Designing a minibinder for a Spirurina HEAT repeat protein

A tyrosine, offering both an aromatic ring and a hydroxyl, stands among the leucines of this site on a HEAT repeat domain-containing protein from Spirurina.

Target sequence: MAAVGHLRKDLITCYIYLLEHENDHSRKGACRALGVLNSGRSLDALAFVAANDPVLSVREEAIQALHKMGHDIDDLANFETTKI

Starting minibinder: SRLLKALLGLLLLAMKIKKKKTRNKFLEMVIDLSTYHLEAEEEGNLNPKEIKKIKKFAIKAAKMMIKHYKKEGEHKEAKEVKKTLKDIKAIPS

This is the structural model for those sequences.
């Protein structure tokens, strides 16, 4: 019972770390996996990637992951966090 | 699942690889496998054929990581990958 919950927590933690990986392929894979795992823990990190990742395809992947999780980047408050 | 847990183990061990190019290679391999497993499970498509397919590639990745860690003299990590490999092989498919 608890083993399933620990696995998901460990996977979420690992993929969140991989959102900052130097390899864009790894960052894209992390976005997809977090979209499937659908944990609130990943929302802030995915939103940051969607707005700020230097690689367009990573930004697109983060947006798609957020949509899969029920969030639209345009509906997130202050997605224009580039203000000030 | 036991297979997903083993893939997590491989992913964490791949993150410990010191050589950047080799680390990225293994991370990409294992991320692809774990993401595939997650997506198939969510879609209800994780049948015995898919489990066998994932196992085959996970075993290959684990064997390659063992060789890498042994070559680099990192025998503790090699033993950890070897334990994970045994877990993967024990999974029914």
């Amino acid at each position: 019972m608890a083993a399933v919950g620990h696995l998901r927590k460990d996977l979420i933690t690992c993929y969140i770390y991989l959102l900052e990986h130097e390899n864009d392929h790894s960052r894209k894979g992390a976005c997809r996996a977090l979209g499937v795992l659908n944990s609130g823990r990943s929302l802030d990190a995915l939103a940051f990637v969607a707005a700020n990742d230097p690689v367009l395809s990573v930004r697109e992947e983060a947006i798609q992951a957020l949509h899969k999780m029920g969030h639209d980047i345009d509906d997130l408050a202050n997605f224009e966090t580039t203000k000030i | 699942s036991r297979l997903l847990k083993a893939l997590l183990g491989l992913l964490l061990l791949a993150m410990k690889i010191k050589k950047k190019k080799t680390r990225n290679k293994f991370l990409e391999m294992v991320i692809d496998l774990s993401t595939y497993h997650l997506e198939a499970e969510e879609e209800g498509n994780l049948n015995p054929k898919e489990i066998k397919k994932i196992k085959k590639f996970a075993i290959k990745a684990a064997k390659m990581m063992i060789k890498h860690y042994k070559k680099e003299g990192e025998h503790k990590e090699a033993k950890e990958v070897k334990k994970t490999l045994k877990d993967i092989k024990a999974i029914p498919s």

The 93-residue binder lays leucines from helix 1 against target Leu7, Leu11, Cys14 and Leu18. Its helix 2 runs from the target's His21–Asn23 loop past that tyrosine, Tyr15, to target Arg32 and Lys68. Each round makes substitutions in the parent sequence, the best binder so far. All structures, and all verdicts on whether binding rises, falls or holds, are computed rather than measured.

Round 1. What does p.Lys5Arg do in helix 1?

Result: Predicted affinity increases, and the substitution enters the parent sequence. Both side chains are positive and rest against target Leu7, so the contacts do not explain the gain.

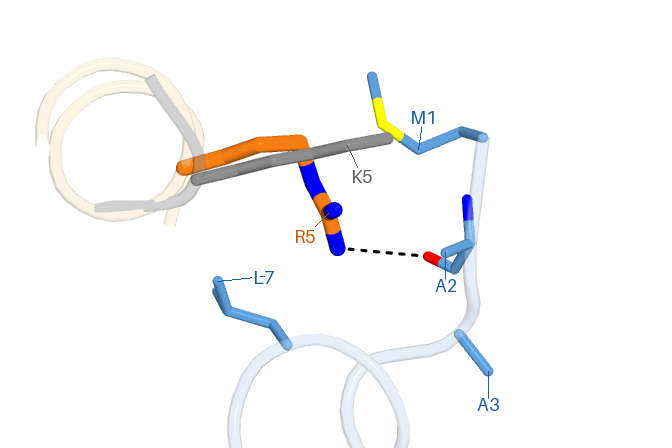
Binder p.Lys5Arg near target Ala3 and Leu7, with the old side chain gray, the new one orange and target residues blue. Dashes in these pictures mark polar contacts in a single prediction; a bond that most other predictions lack is treated as absent in the text.

Round 2. How does p.Leu11Met + p.Thr35Val, spanning helices 1 and 2, fare?

Result: It is predicted to weaken binding greatly, and no reliable complex emerges. In the parent, binder Leu11 meets target Cys14 and Leu18, while Thr35 hydrogen-bonds to the target's Gly29 backbone. Valine cannot make that bond, but either substitution could be responsible.

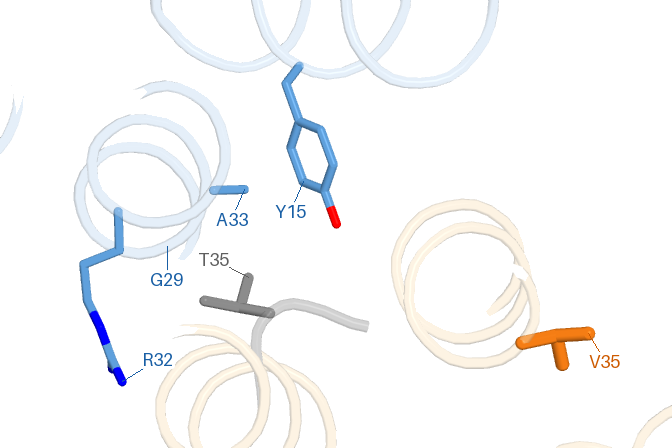
Binder p.Thr35Val overlaid on the parent pose, near target Gly29 and Arg32.

Round 3. What follows from p.Asn24Glu in helix 2?

Result: Predicted affinity decreases sharply, leaving the binder's placement uncertain. Binder Asn24 hydrogen-bonds to target His21 and Glu22. Glutamate lacks the amide donor and may also repel target Glu22.

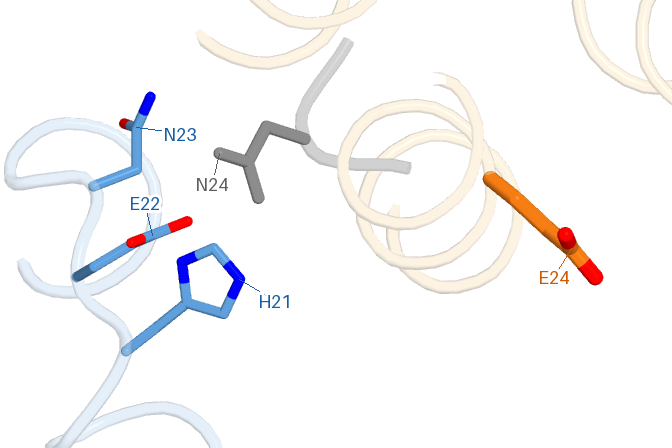
Binder p.Asn24Glu overlaid on the parent pose, near target His21 and Glu22.

Round 4. What about p.Ser1Gln + p.Asn24His?

Result: The pair is predicted to weaken binding severely, with no dependable pose. The binder's terminal Ser1 only grazes target Leu7, so suspicion falls on histidine, whose ring may not reproduce asparagine's bonds to the target loop.

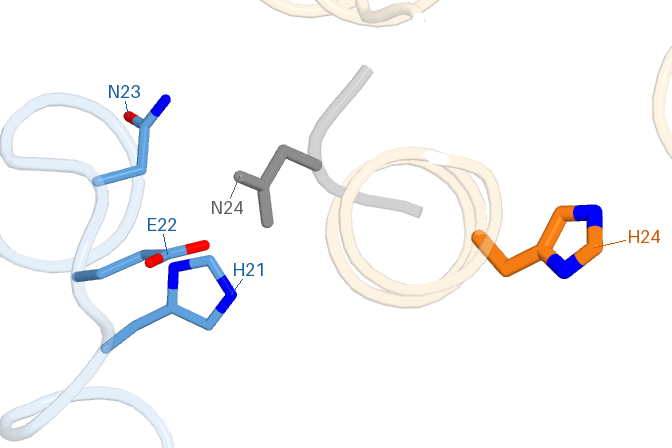
Binder p.Asn24His overlaid on the parent pose, near target His21 and Glu22.

Round 5. How does p.Arg5Phe + p.Asn24Gln compare with the parent sequence?

Result: Predicted affinity decreases steeply, and the docking is unresolved. Phenylalanine puts a rigid ring in place of the flexible, charged chain beside target Leu7. Glutamine keeps the amide but may overreach the target loop. Their effects cannot be separated.

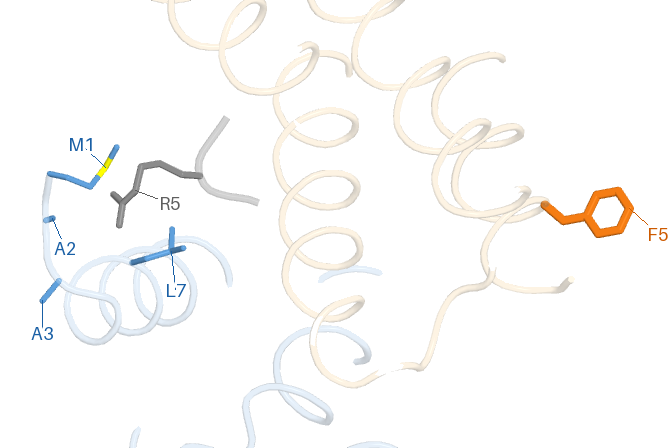
Binder p.Arg5Phe overlaid on the parent pose, near target Ala3 and Leu7.

Round 6. What happens with p.Leu4Phe in helix 1?

Result: This is predicted to weaken binding greatly. Binder Leu4 nestles against target Leu7 and Leu11, whereas the variant finds no convincing position. Both side chains are hydrophobic, so size or shape is the likely problem.

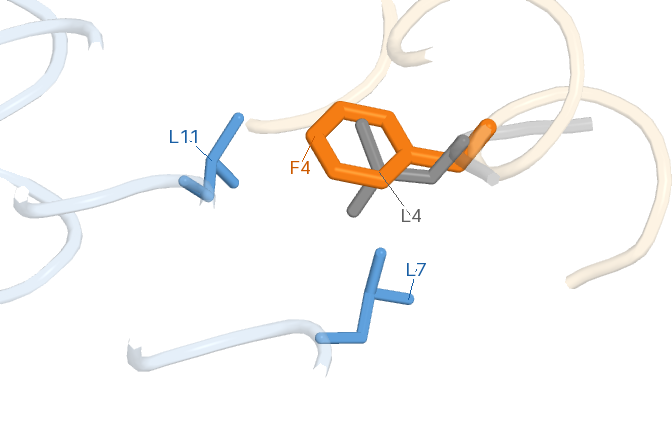
Binder p.Leu4Phe beside target Leu7 and Leu11.

Round 7. What is the effect of p.Asn24Gln + p.Ile31Phe, both in helix 2?

Result: There is a large decrease in predicted affinity, and no trustworthy pose. Binder Ile31 fits against target Leu18, Ser26 and Gly29, where small residues allow a close approach that phenylalanine might block. The change to binder Asn24 could equally be to blame.

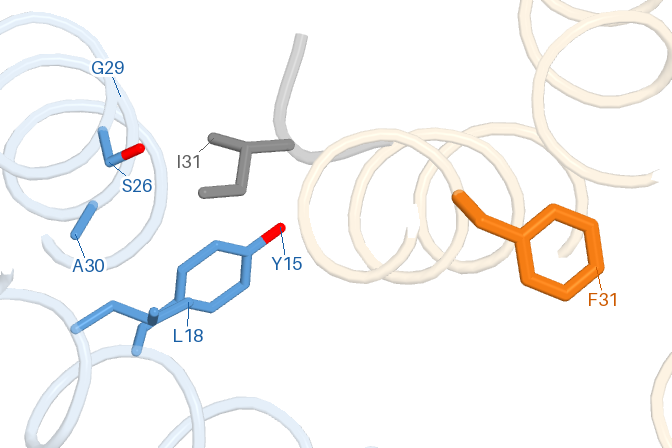
Binder p.Ile31Phe overlaid on the parent pose, near target Leu18, Ser26 and Gly29.

Round 8. How does helix 1 take p.Leu11Asn?

Result: Binding is predicted to weaken drastically, and the complex becomes uncertain. Asparagine is close to leucine in size, but its polar amide probably suits target Cys14 and Leu18 poorly, since burying it means giving up hydrogen bonds to water.

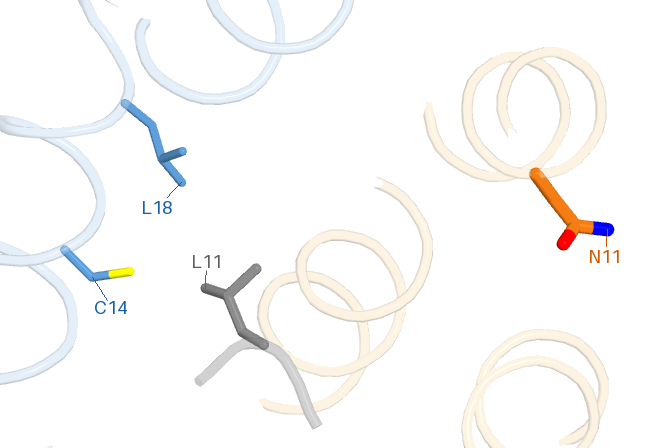
Binder p.Leu11Asn overlaid on the parent pose, near target Cys14 and Leu18.

Round 9. What comes of p.Leu4Met + p.Leu8Lys, one turn apart in helix 1?

Result: Predicted affinity decreases greatly, with no settled pose. Both original leucines lie against target Leu7 and Leu11. Lysine's charge is plausibly costly on this greasy patch, despite nearby target Asp10, though methionine may contribute.

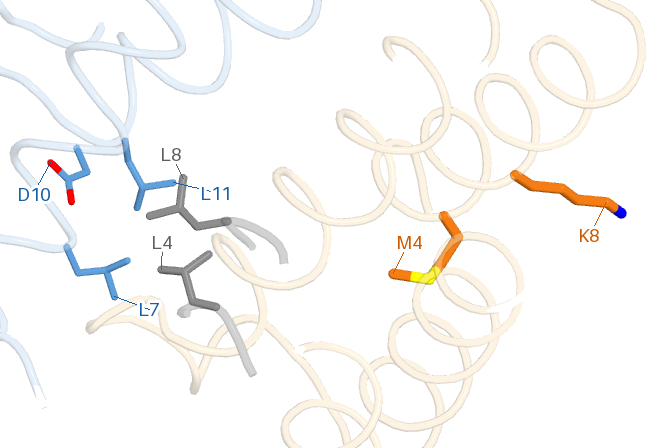
Binder p.Leu4Met + p.Leu8Lys overlaid on the parent pose, near target Leu7, Asp10 and Leu11.

Round 10. And p.Leu8Trp?

Result: It is predicted to weaken binding severely, and the binder cannot be placed reliably. Tryptophan may be too bulky for the space leucine fills against target Leu7 and Leu11.

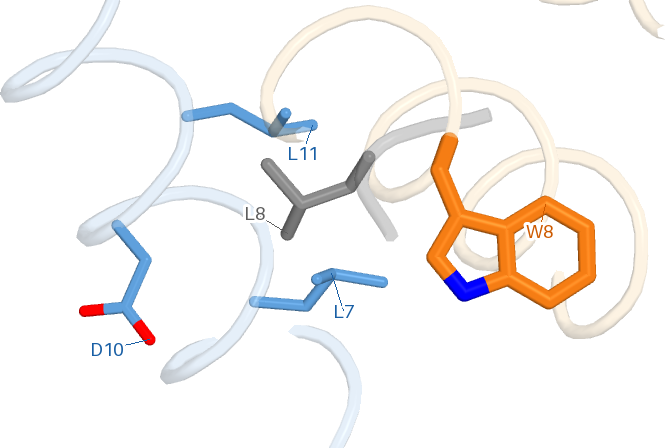
Binder p.Leu8Trp beside target Leu7, Asp10 and Leu11.

Round 11. What does p.Leu11Met + p.Thr84Val, in helices 1 and 4, do?

Result: Predicted affinity increases greatly, and both substitutions are carried forward. Binder Met11 keeps the contact with target Cys14 and trades target Leu18 for Tyr15, perhaps because a flexible, sulfur-bearing chain sits well against an aromatic ring. Elsewhere, binder Leu8 reaches target Asp10, binder Leu38 meets target Tyr15, and binder Arg23 forms a salt bridge with target Glu22. Neither residue at binder position 84 touches the target consistently, but valine might help the fold, so the credit cannot be assigned.

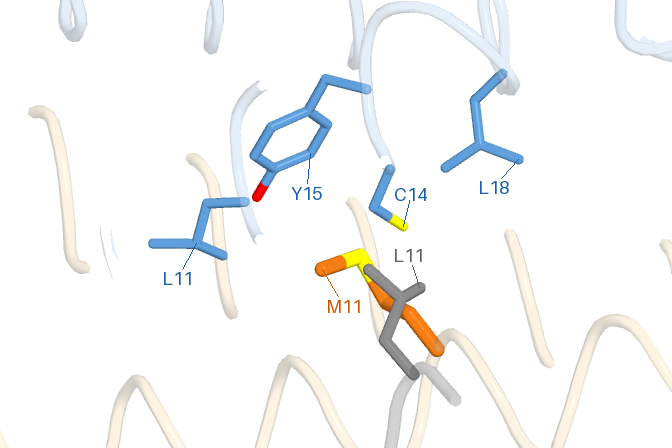
Binder p.Leu11Met beside target Cys14, Tyr15 and Leu18.

Round 12. How does p.Met11His + p.Thr35Val fare?

Result: The pair is predicted to weaken binding greatly, leaving no credible pose. Histidine brings a polar ring to methionine's place by target Cys14 and Tyr15, and valine removes the hydroxyl that bonds to target Gly29. Either may hurt.

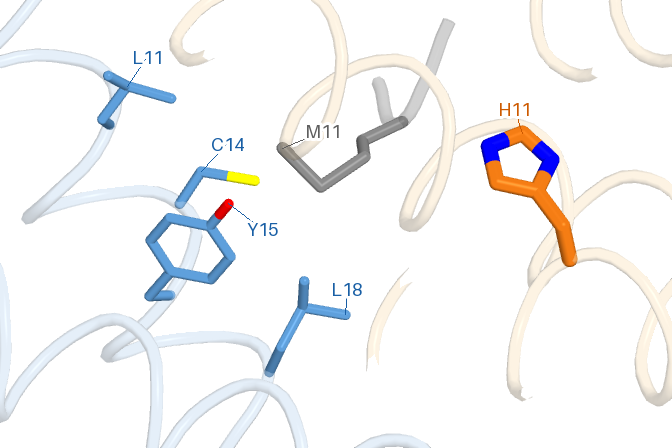
Binder p.Met11His overlaid on the parent pose, near target Cys14 and Tyr15.

Round 13. What does p.Thr35Val do alone?

Result: Predicted affinity decreases sharply. Valine touches target Arg32 and Ala33 but gives up the bond to the target's Gly29 backbone. Binder Asn24, Leu27 and Leu38 also lose their packing against target Glu22, Leu18 and Tyr15, respectively, suggesting that helix 2 shifts in this sequence.

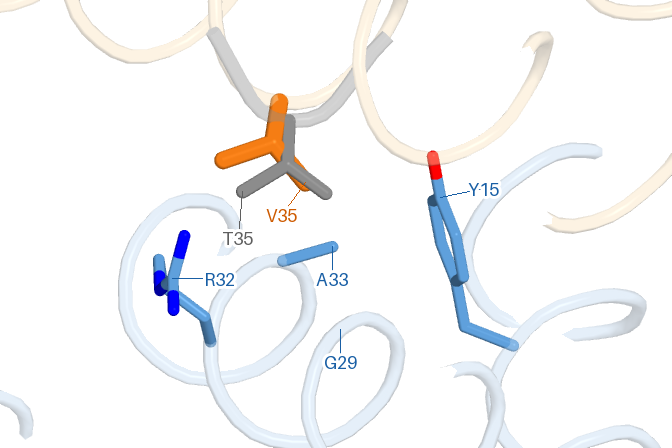
Binder p.Thr35Val beside target Gly29, Arg32 and Ala33.

Round 14. What about p.Met11Leu + p.Ile31Leu?

Result: Binding is predicted to weaken greatly. Binder position 11 returns from target Tyr15 to Leu18, while binder Leu31 gains target Tyr15 and leaves Gly29. Binder Thr35 loses its hydrogen bond, and binder Glu28 and Asp32 stop packing against target Asn23 and His25. Leucine's different branching may unseat helix 2, but the loss of methionine clouds that inference.

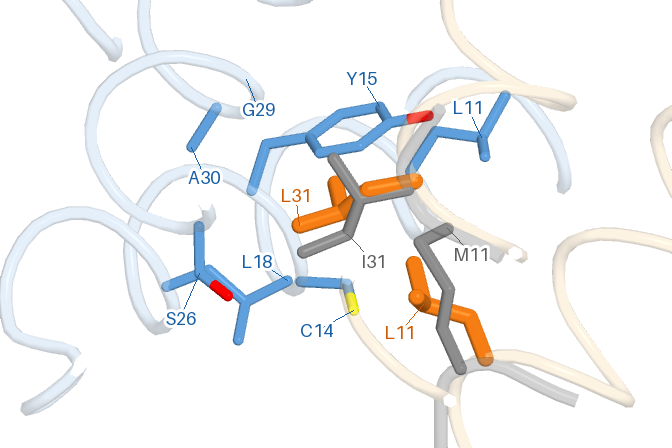
Binder p.Met11Leu + p.Ile31Leu beside target Tyr15, Leu18 and Gly29.

Round 15. What follows from p.Lys20Phe + p.Glu39Ala, toward opposite ends of helix 2?

Result: Predicted affinity decreases steeply, and the arrangement of the chains is unclear. Phenylalanine removes a positive charge beside target Glu22, and alanine cannot keep the salt bridge to target Arg32. Either loss of charge matching could matter.

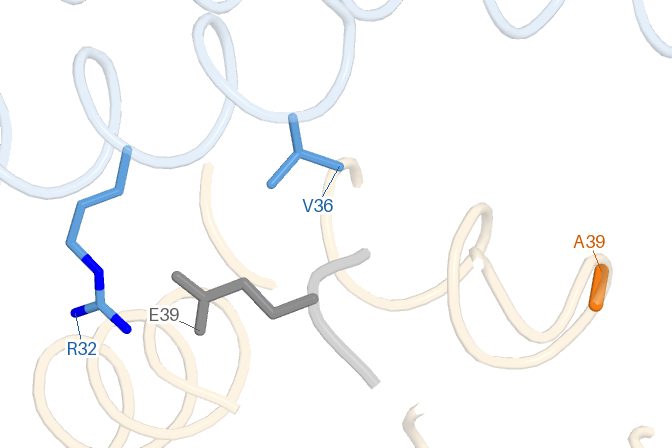
Binder p.Glu39Ala overlaid on the parent pose, near target Arg32 and Val36.

Round 16. How does helix 1 respond to p.Leu4Glu + p.Met11Ser?

Result: Together they are predicted to weaken binding severely. Glutamate keeps target Leu7 but loses target Leu11, and serine merely brushes target Cys14. Target Tyr15 loses both binder Met11 and Leu38. Added packing between binder Glu39 and target Arg32 apparently cannot offset the thinner hydrophobic cover.

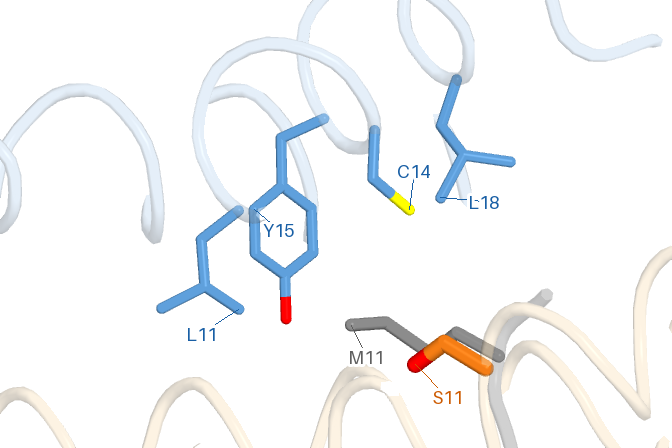
Binder p.Met11Ser beside target Cys14 and Tyr15.

Round 17. What is the effect of p.Gly9Ala + p.Thr35Val?

Result: The pair is predicted to strengthen binding and joins the parent sequence. Binder Val35 now lies against target Gly29 and Arg32, replacing threonine's hydrogen bond with close packing. Only Ala9, in binder helix 1, distinguishes this variant from round 13, so it accounts for the reversal, although position 9 has no lasting target contact before or after. Alanine favors helices more than glycine does and may steady the binder in a shape that accommodates valine.

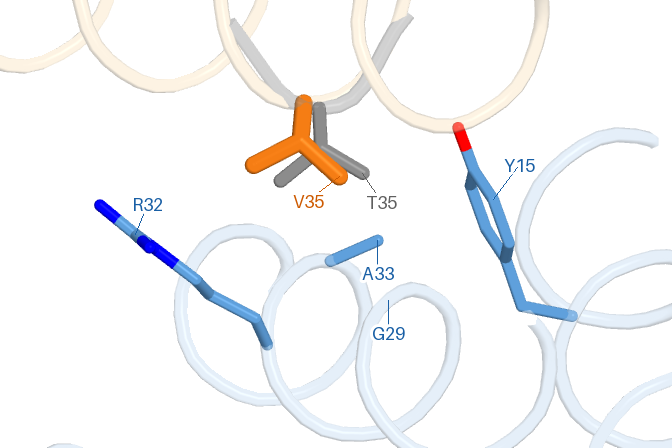
Binder p.Thr35Val beside target Tyr15, Gly29 and Arg32.

Round 18. What happens with p.Arg5Gln + p.Val35Trp?

Result: Predicted affinity decreases greatly. Glutamine stays against target Leu7 but lacks the hydrogen bond that arginine now makes to the target's Ala3 backbone. Tryptophan contacts target Arg32 and Ala33 but not Gly29, while binder Asp32 and Ser34 lose hydrogen bonds to target His25 and Tyr15. The large ring may wedge helix 2 away, though neither substitution is tested alone.

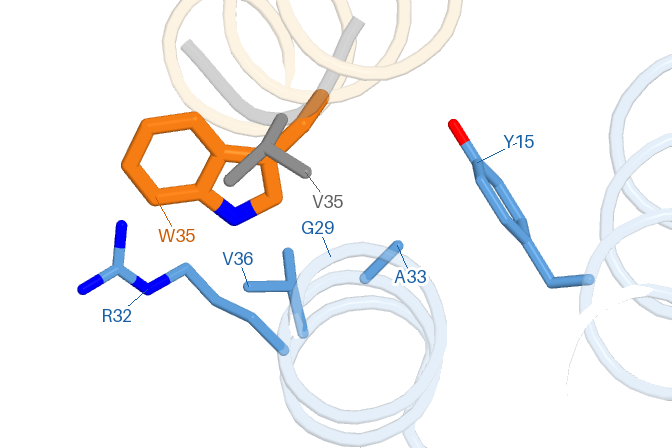
Binder p.Val35Trp beside target Gly29, Arg32 and Ala33.

The best design comes from round 17. It carries p.Lys5Arg + p.Gly9Ala + p.Leu11Met + p.Thr35Val + p.Thr84Val, with a confidently modelled interface and predicted affinity far above that of the start.

Final sequence: SRLLRALLALMLLAMKIKKKKTRNKFLEMVIDLSVYHLEAEEEGNLNPKEIKKIKKFAIKAAKMMIKHYKKEGEHKEAKEVKKVLKDIKAIPS

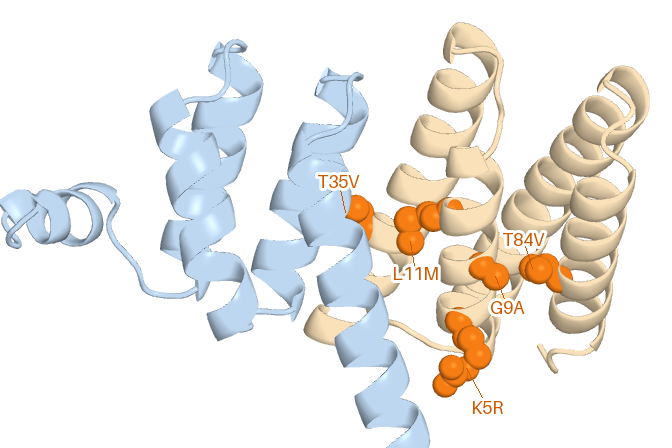
The whole final complex, with the target pale blue, the binder pale orange and side chains that differ from the start as orange spheres.

The predictions favor medium-sized hydrophobic side chains on binder helix 1: leucines at 4 and 8 around target Leu11, and methionine at 11, adopted together with Val84, against target Cys14 and Tyr15. Arginine is preferred to lysine at binder position 5. On helix 2, they favor Ile31 and a small branched residue at 35 over target Gly29, with valine succeeding only alongside binder Ala9. Polar partners complete the modelled interface: binder Lys20, Arg23, Asn24 and Glu28 at the target loop, and binder Asp32, Ser34, Glu39 and Glu42 facing target His25, Tyr15, Arg32 and Lys68, respectively.

The clearest things to avoid in the binder, each tested alone, are phenylalanine at 4, tryptophan at 8, asparagine at 11 and glutamate at 24. Less certainly, because the substitutions come in pairs, the predictions also disfavor charges at 4 or 8, other replacements for Asn24, large rings at 31 or 35, and removing the charges at 20 and 39.